User: The target is a DUF1878 domain-containing protein from Bacillaceae: MKSEQLNKIIEKVVEGIYKDYPEILERFGERGKQKCFEDNEHHFRHLETALNMNNNQFFIDYALWLNNVLTSRGMKTEHLIDNFKRIDQVLLAETDFCNKESYQSMLSEAIEELYNIELI

The starting nanobody, numbered sequentially, is: QVQLQESGGGLVQPGGSLRLSCAASGSDISNYMVGWYRQAPGKQREPVAISMNIDTLYYAEPVKGRFTISRDNAQNKVYLQMNSLKPEDTAVYYCWLEDLEDMPESWGQGTQVTVSS

Structure prediction before any mutation:
């Protein structure tokens, strides 16, 4: 995956989050926005790793582990779900993204498992 | 930060075995996802085996059933037992770890594994 293409995708995801939740910028500042970008880099790295191992469960387990870390720090599962949904939406618009359908399948599975945690 | 040093590579005949070791220093590996990647000449670096925690392990399809990742948190070491080696396993093998909470990753310098008649 080309680093320039990935950066543009992540920028769109982060911009969408901050456009829809501008209060996050006031609360967490530019450092929070940079952290959001870095978190999305990690999401894509783990998607790529899961694909390279041909093992979707790796990404699902990453998502569940990350949700545990984030909620222990006072964030909500719905924020992670929203982030993954935005990645899926931006990927849908990309015509040249290699392995797009595999990434979207993993994101959908992870979102489903995260919803199951919220029901409990 | 965390420094990683691999050992145990070498030349082995097809069907043979090797055990790679990775010594970590600078931090306790019990808090990290750890693993092994490999890079053959002219190819991209690819994951081989990952330990998310001591009980949760993942393997790339070409090595499943032949390779076993393990860790010794007390000695701060990660291992890769490689059995039934094939010429296709020839690569530089890299130890890797990631702090999931802060998400930085660290890489070793690599150790060469050559499987050849």
């Amino acid at each position: 995956m080309k680093s320039e293409q990935l950066n543009k995708i992540i920028e769109k995801v982060v911009e969408g989050i901050y456009k829809d939740y501008p209060e996050i910028l006031e609360r967490f500042g530019e450092r929070g926005k940079q952290k959001c970008f870095e978190d999305n880099e990690h999401h894509f790295r783990h998607l790529e790793t899961a694909l390279n191992m041909n093992n979707n469960q790796f990404f699902i387990d990453y998502a569940l582990w990350l949700n545990n870390v984030l909620t222990s720090r006072g964030m909500k599962t719905e924020h992670l779900i929203d982030n993954f949904k935005r990645i899926d939406q931006v990927l849908l618009a990309e015509t040249d993204f290699c392995n797009k359908e595999s990434y979207q399948s993993m994101l959908s599975e992870a979102i489903e498992e995260l919803y199951n945690i919220e029901l409990i | 930060q965390v420094q990683l040093q691999e050992s145990g590579g070498g030349l082995v005949q097809p069907g043979g075995s090797l055990r790679l070791s990775c010594a970590a220093s600078g931090s306790d590996i019990s808090n990290y996802m750890v693993g092994w990647y490999r890079q053959a000449p002219g190819k991209q670096r690819e994951p081989v085996a990952i330990s998310m925690n001591i009980d949760t392990l993942y393997y790339a399809e070409p090595v499943k059933g032949r390779f076993t990742i393990s860790r010794d948190n007390a000695q701060n070491k990660v291992y890769l037992q490689m059995n039934s080696l094939k010429p296709e396993d020839t690569a530089v093998y890299y130890c890797w770890l990631e702090d999931l909470e802060d998400m930085p990753e660290s890489w070793g310098q690599g150790t060469q594994v050559t499987v050849s008649s």

How does it sit?

Reply: It lies across a largely helical face. Its CDR2 residues Ile50, Met52 and Tyr58 surround target Phe58, while CDR3 pairs Glu98 and Glu105 with target Arg45, and Glu101 with target Arg73. All structures and outcomes here are computed, not measured.

User: What do Ile50→Val, Tyr58→Phe and Tyr59→Met do?

Reply: Ile50 and Tyr58 rest on target Met53 and Phe58, Tyr58 hydrogen-bonds to target Asp61, and Tyr59 grazes Met53. Predicted binding is much weaker. Val50 no longer reaches Met53, and phenylalanine lacks the hydroxyl for the Asp61 bond; either loss could matter.

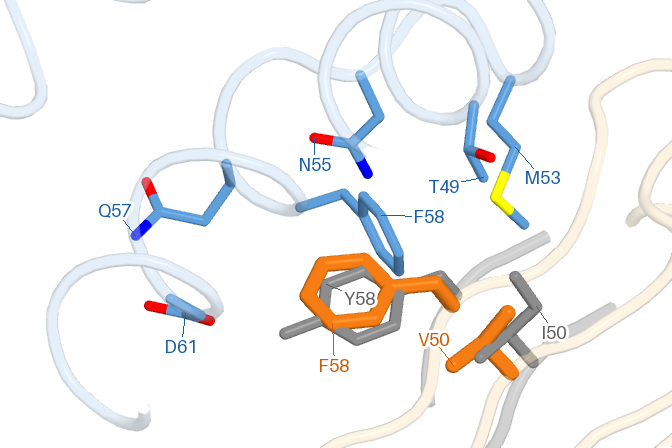
Tyr58→Phe and Ile50→Val near target Met53, Phe58 and Asp61, with old side chains gray, new ones orange and target residues blue. Each close-up shows one of several predicted models, with close polar atoms joined by dashes; the text follows the consensus of the predictions, so the two can differ.

User: And Tyr58→His, Asp102→Thr and Met103→Lys?

Reply: Besides Tyr58's bond, this involves Asp102, which brushes target Arg73, and Met103, against target His42 and Leu66. The mutant is predicted to be harmless. His58 bonds to target Asp61 and Asn55, perhaps offsetting the packing lost at 103.

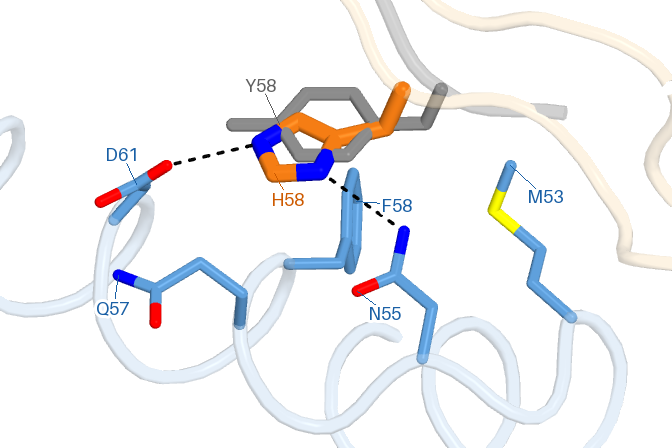
Tyr58→His beside target Asn55 and Asp61.

User: What about Tyr59→Trp, Glu98→Trp and Leu100→Met?

Reply: Tyr59 is peripheral, Glu98 binds target Arg45 and His46, and Leu100 touches target Tyr62 and Trp65. Predicted affinity decreases. Trp98 bonds to target His42 but cannot form a salt bridge, a plausible cost, and Met100 loses Tyr62.

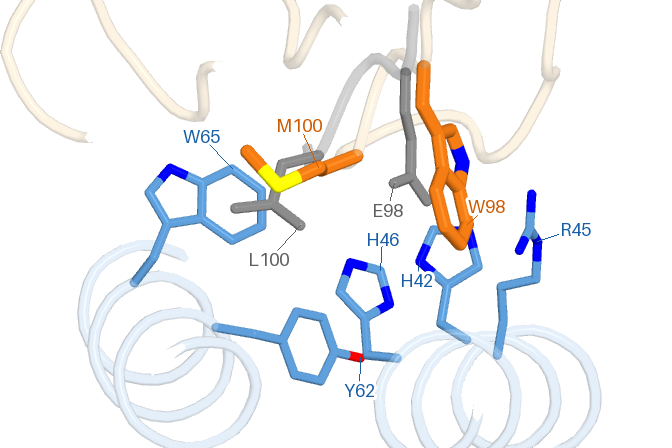
Leu100→Met and Glu98→Trp near target Arg45, His46 and Trp65.

User: Ile50→Tyr with Glu98→Asp?

Reply: The old residues contact target Met53 and Phe58, and Arg45 and His46, respectively. Predicted binding is far weaker. Tyr50 also reaches target Thr49, while Asp98 keeps His46 but misses Arg45. The bulky ring may shift the fit.

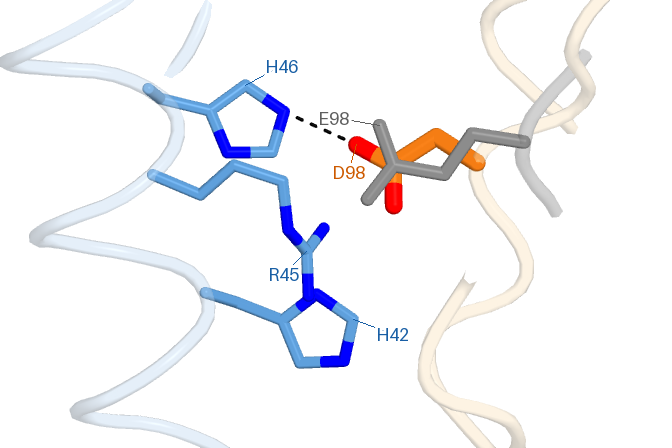
Glu98→Asp by target Arg45 and His46.

User: Tyr58→Asn with Glu98→Asp?

Reply: Tyr58 holds target Asp61, and Glu98 target Arg45 and His46. Predicted affinity increases, and this mutant becomes the parent. Asn58 and Asp98 keep those links, and Tyr59's backbone gains a bond to target Asn55. Shorter side chains may seat the binder closer. Asp98 is evidently tolerated, casting suspicion on Tyr50 in the previous mutant.

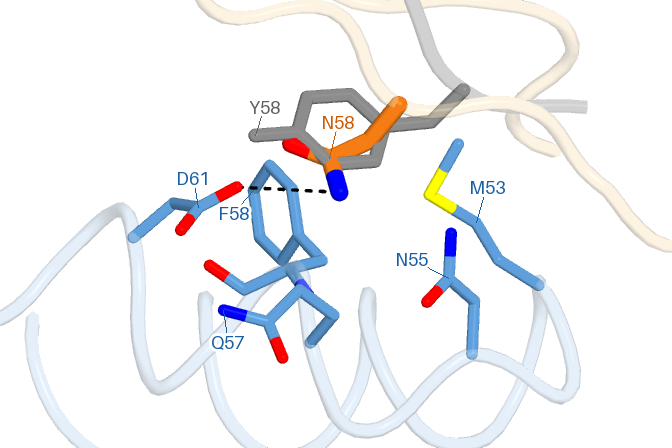
Tyr58→Asn beside target Phe58 and Asp61.

User: How about Asn58→Thr and Asp99→Pro?

Reply: Asn58 bonds to target Asp61; Asp99 only skims target His42. The pair is predicted to be very harmful. Thr58 still packs, but the Asp61 bond and Tyr59's backbone bond vanish. Proline may also distort CDR3.

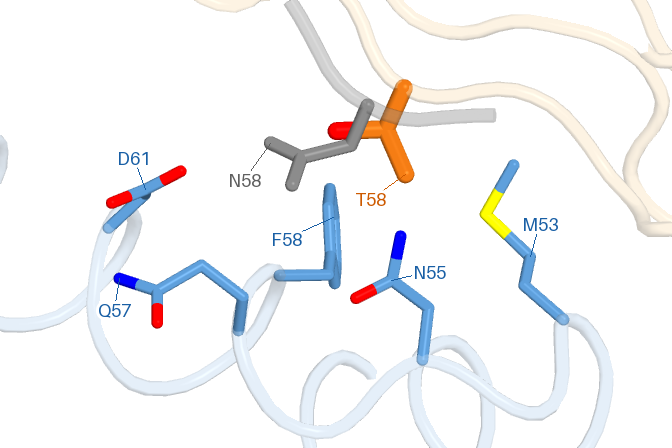
Asn58→Thr near target Asn55 and Asp61.

User: Asn58→Gly, Asp98→Leu and Leu100→Asp?

Reply: Asn58 and Asp98 hold target Asp61 and Arg45, while Leu100 now lies on target Trp65, Leu66 and Val69. Predicted affinity decreases sharply. Asp100 pairs with target Arg73, but that apparently cannot replace the polar links lost at 58 and 98.

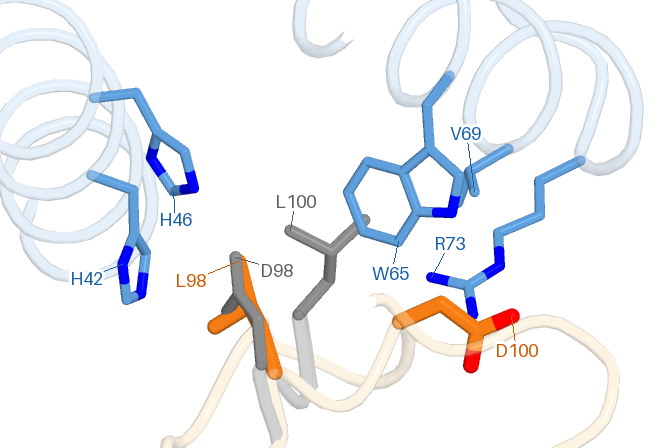
Leu100→Asp and Asp98→Leu near target His46, Trp65 and Arg73, with the old binder overlaid on the new pose.

User: What if Leu100→Asp comes with Ile50→Ala?

Reply: Both old residues cover hydrophobic surface, Leu100 around target Trp65 and Ile50 on target Met53 and Phe58. Predicted binding is weaker. Asp100 bridges to target Arg73 but abandons its patch, and Ala50 reaches only Phe58. Lost packing probably outweighs the new charge pair.

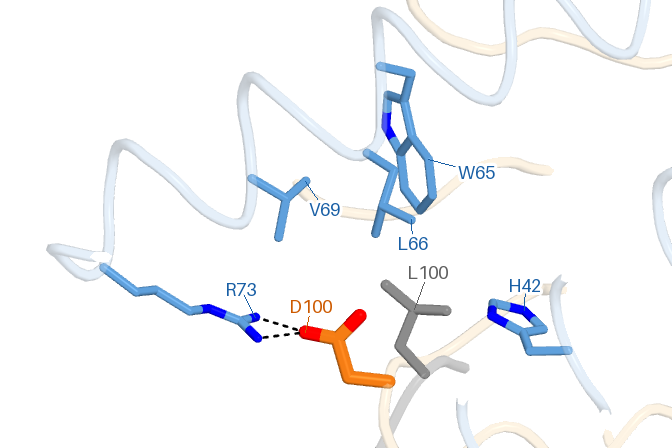
Leu100→Asp near target Trp65 and Arg73.

User: Tyr59→Arg and Glu101→Phe?

Reply: Tyr59's backbone bonds to target Asn55, and Glu101 pairs with target Arg73. These changes are predicted to be harmful. Arg59 keeps the backbone bond, while Phe101 settles against target Val69, Leu70 and Arg73, possibly a poor trade for the salt bridge.

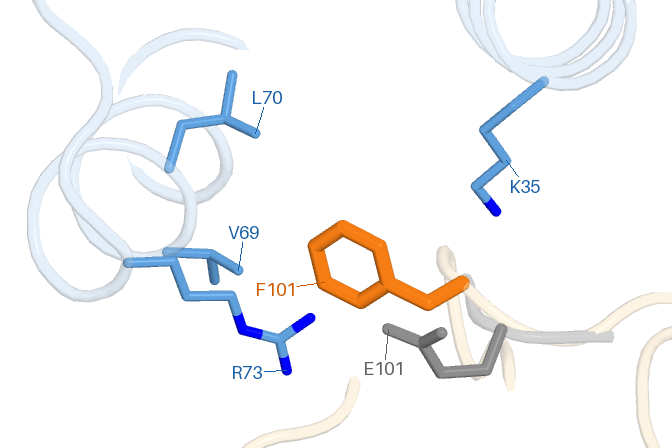
Glu101→Phe beside target Val69, Leu70 and Arg73.

User: Asn58→His, Asp98→Glu and Met103→Lys?

Reply: The first two hold target Asp61 and Arg45; Met103 now hovers near target His42. Predicted affinity decreases. Both links survive and Lys103 pairs with target Asp39, but backbone bonds to target Asn55 and Met53 disappear, suggesting a looser seating.

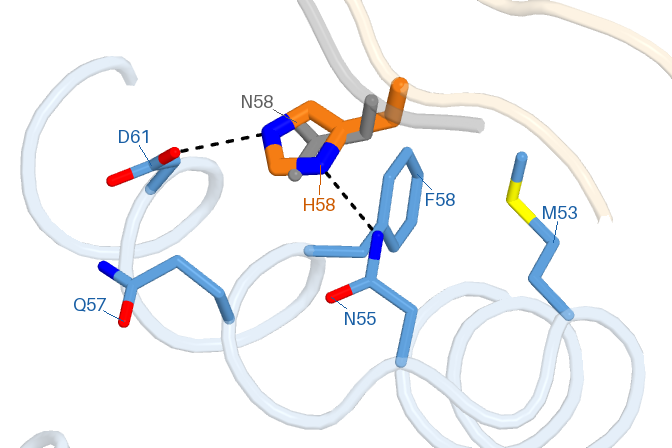
Asn58→His near target Asn55 and Asp61.

User: Met52→Phe, Tyr59→Val and Asp98→Thr?

Reply: Met52 nestles among target Phe58, Asp61, Tyr62 and Trp65, Tyr59 bonds to target Asn55, and Asp98 binds target Arg45 and His46. Predicted binding is weaker. Phe52 and Val59 preserve their contacts, but Thr98 makes no lasting ones, so the missing acid is the likeliest cause.

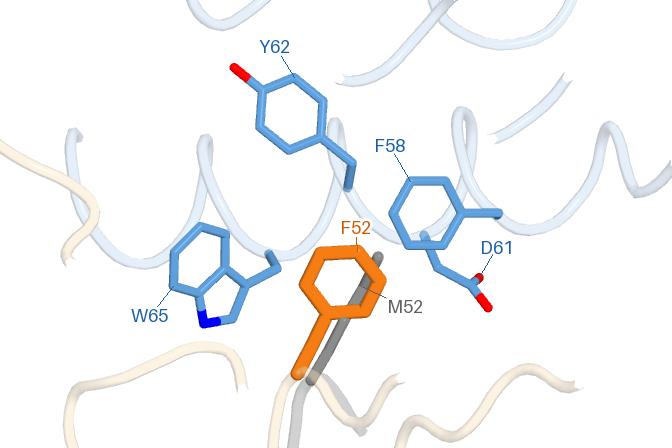
Met52→Phe among target Phe58, Tyr62 and Trp65.

User: And just Asn58→His with Asp98→Glu?

Reply: Again the old residues hold target Asp61 and Arg45. The pair is predicted to be harmful, so the earlier decline did not require Lys103. Both links persist, though Ile50 slips off target Met53; the contacts offer no clear explanation.

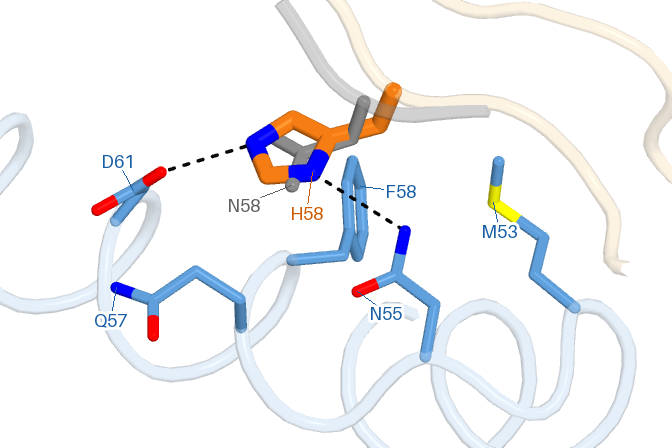
Asn58→His by target Phe58 and Asp61.

User: Tyr59→Arg, Asp98→Asn and Asp102→Gly?

Reply: Tyr59 bonds to target Asn55, Asp98 binds target Arg45 and His46, and Asp102 grazes target His42. Predicted affinity decreases steeply. Asn98, similar in shape but neutral, loses both partners, which suggests charge matters, although glycine may also loosen the loop.

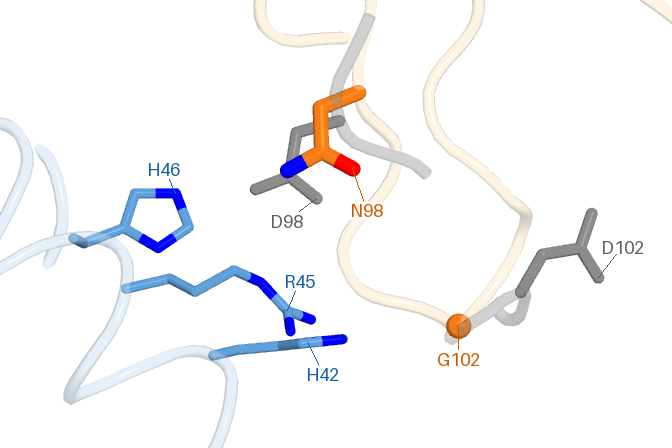
Asp98→Asn and Asp102→Gly near target His42, Arg45 and His46.

User: Ile50→Asn and Asp98→Tyr?

Reply: Ile50 covers target Met53 and Phe58, and Asp98 pairs with target Arg45. Predicted binding is much weaker. Tyr98 reaches target His42, His46 and Trp65 but not Arg45, while polar Asn50 probably suits its greasy surroundings poorly.

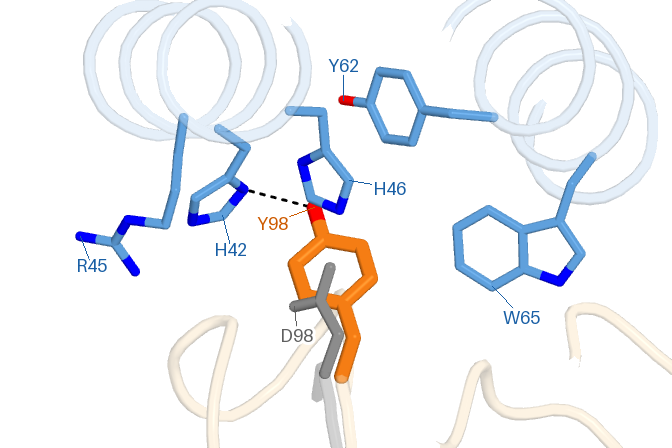
Asp98→Tyr near target His42, His46 and Trp65.

User: Asn58→Phe, Tyr59→Arg and Asp98→Ile?

Reply: These residues bond to target Asp61, Asn55 and Arg45, respectively. The set is predicted to be severely harmful. The binder's Phe58 packs broadly and Ile98 meets target Trp65, yet all three polar links go, and packing seems no substitute.

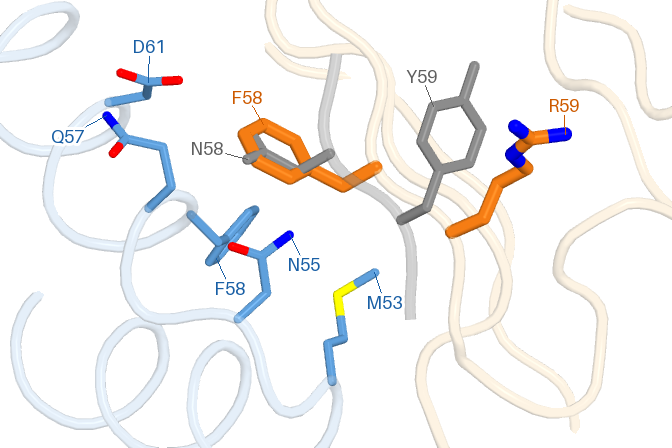
Asn58→Phe and Tyr59→Arg near target Asn55 and Asp61.

User: Tyr59→Phe and Met103→Thr?

Reply: Tyr59 reaches target Asn55 through its backbone, and Met103 lightly touches the area around target His42. Predicted binding is essentially unchanged, and the parent stays. Phe59 retains the bond and Thr103 remains marginal, so neither the hydroxyl nor the methionine appears essential.

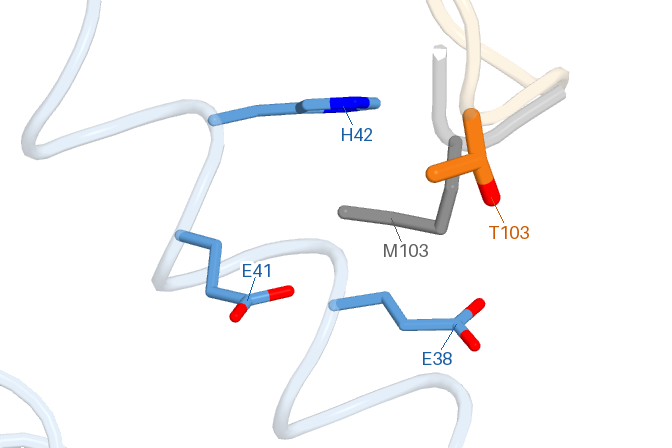
Met103→Thr near target Glu38, Glu41 and His42.

User: Tyr32→Gln, Met33→Gln and Met52→Phe?

Reply: Tyr32 has no lasting contact, Met33 lies on target His46 and Trp65, and Met52 sits by target Phe58, Tyr62 and Trp65. Together the changes are predicted to be helpful, giving a new parent. Gln33 hydrogen-bonds to His46 as Asp98 releases it, and Phe52 extends its packing to His46. A fuller aromatic pocket and the new bond may both contribute.

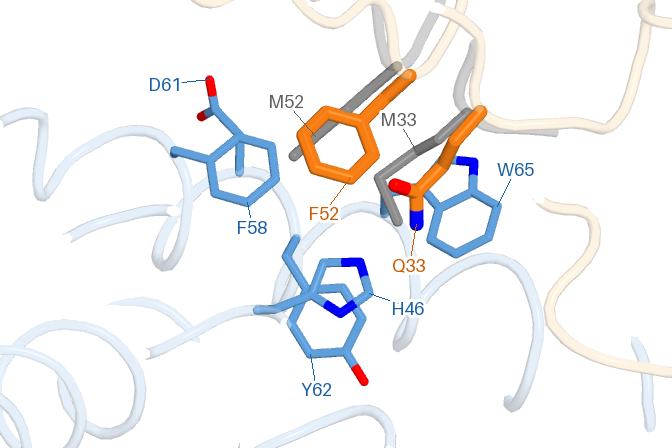
Met52→Phe and Met33→Gln among target His46, Phe58, Tyr62 and Trp65.

User: Asn31→Asp, Ile50→Pro and Phe52→Tyr?

Reply: Asn31 brushes target Trp65, Ile50 touches target Phe58, and Phe52 fills the aromatic pocket. Predicted binding is far weaker, and no reliable docked structure emerges, so contacts cannot explain it. Proline might disrupt the strand, or the hydroxyl might crowd the pocket.

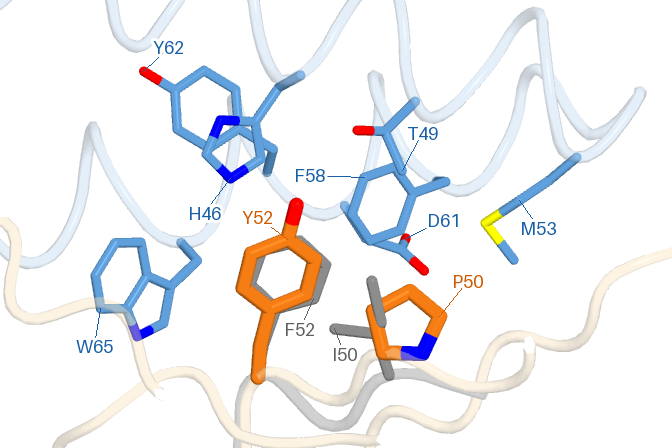
Phe52→Tyr and Ile50→Pro near target Phe58, Tyr62 and Trp65.

User: Which design comes out best, and what does this target want?

Reply: The best carries Tyr32→Gln, Met33→Gln, Met52→Phe, Tyr58→Asn and Glu98→Asp, with a confidently modelled interface and stronger predicted binding than the start: QVQLQESGGGLVQPGGSLRLSCAASGSDISNQQVGWYRQAPGKQREPVAISFNIDTLNYAEPVKGRFTISRDNAQNKVYLQMNSLKPEDTAVYYCWLDDLEDMPESWGQGTQVTVSS

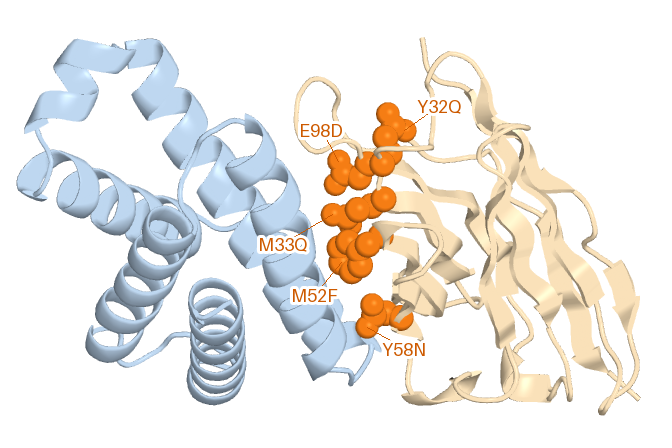
The final complex, target pale blue and binder pale orange, with changed side chains as orange spheres.

The predictions favor a hydrophobic core ringed by polar anchors. On the binder, that means Ile50 against target Phe58, Phe52 among the target's aromatics, and Leu100 on target Trp65. Around them belong Gln33 for target His46, a compact hydrogen-bond donor at 58 for target Asp61, acids at 98 and 105 for target Arg45, and Glu101 for target Arg73. Positions 59, 102 and 103 tolerate some variation.

Since changes come in groups, individual roles remain inferences. Still, the predictions argue against replacing Ile50, removing the acid at 98, burying one at 100, or trading the polar anchors for extra packing.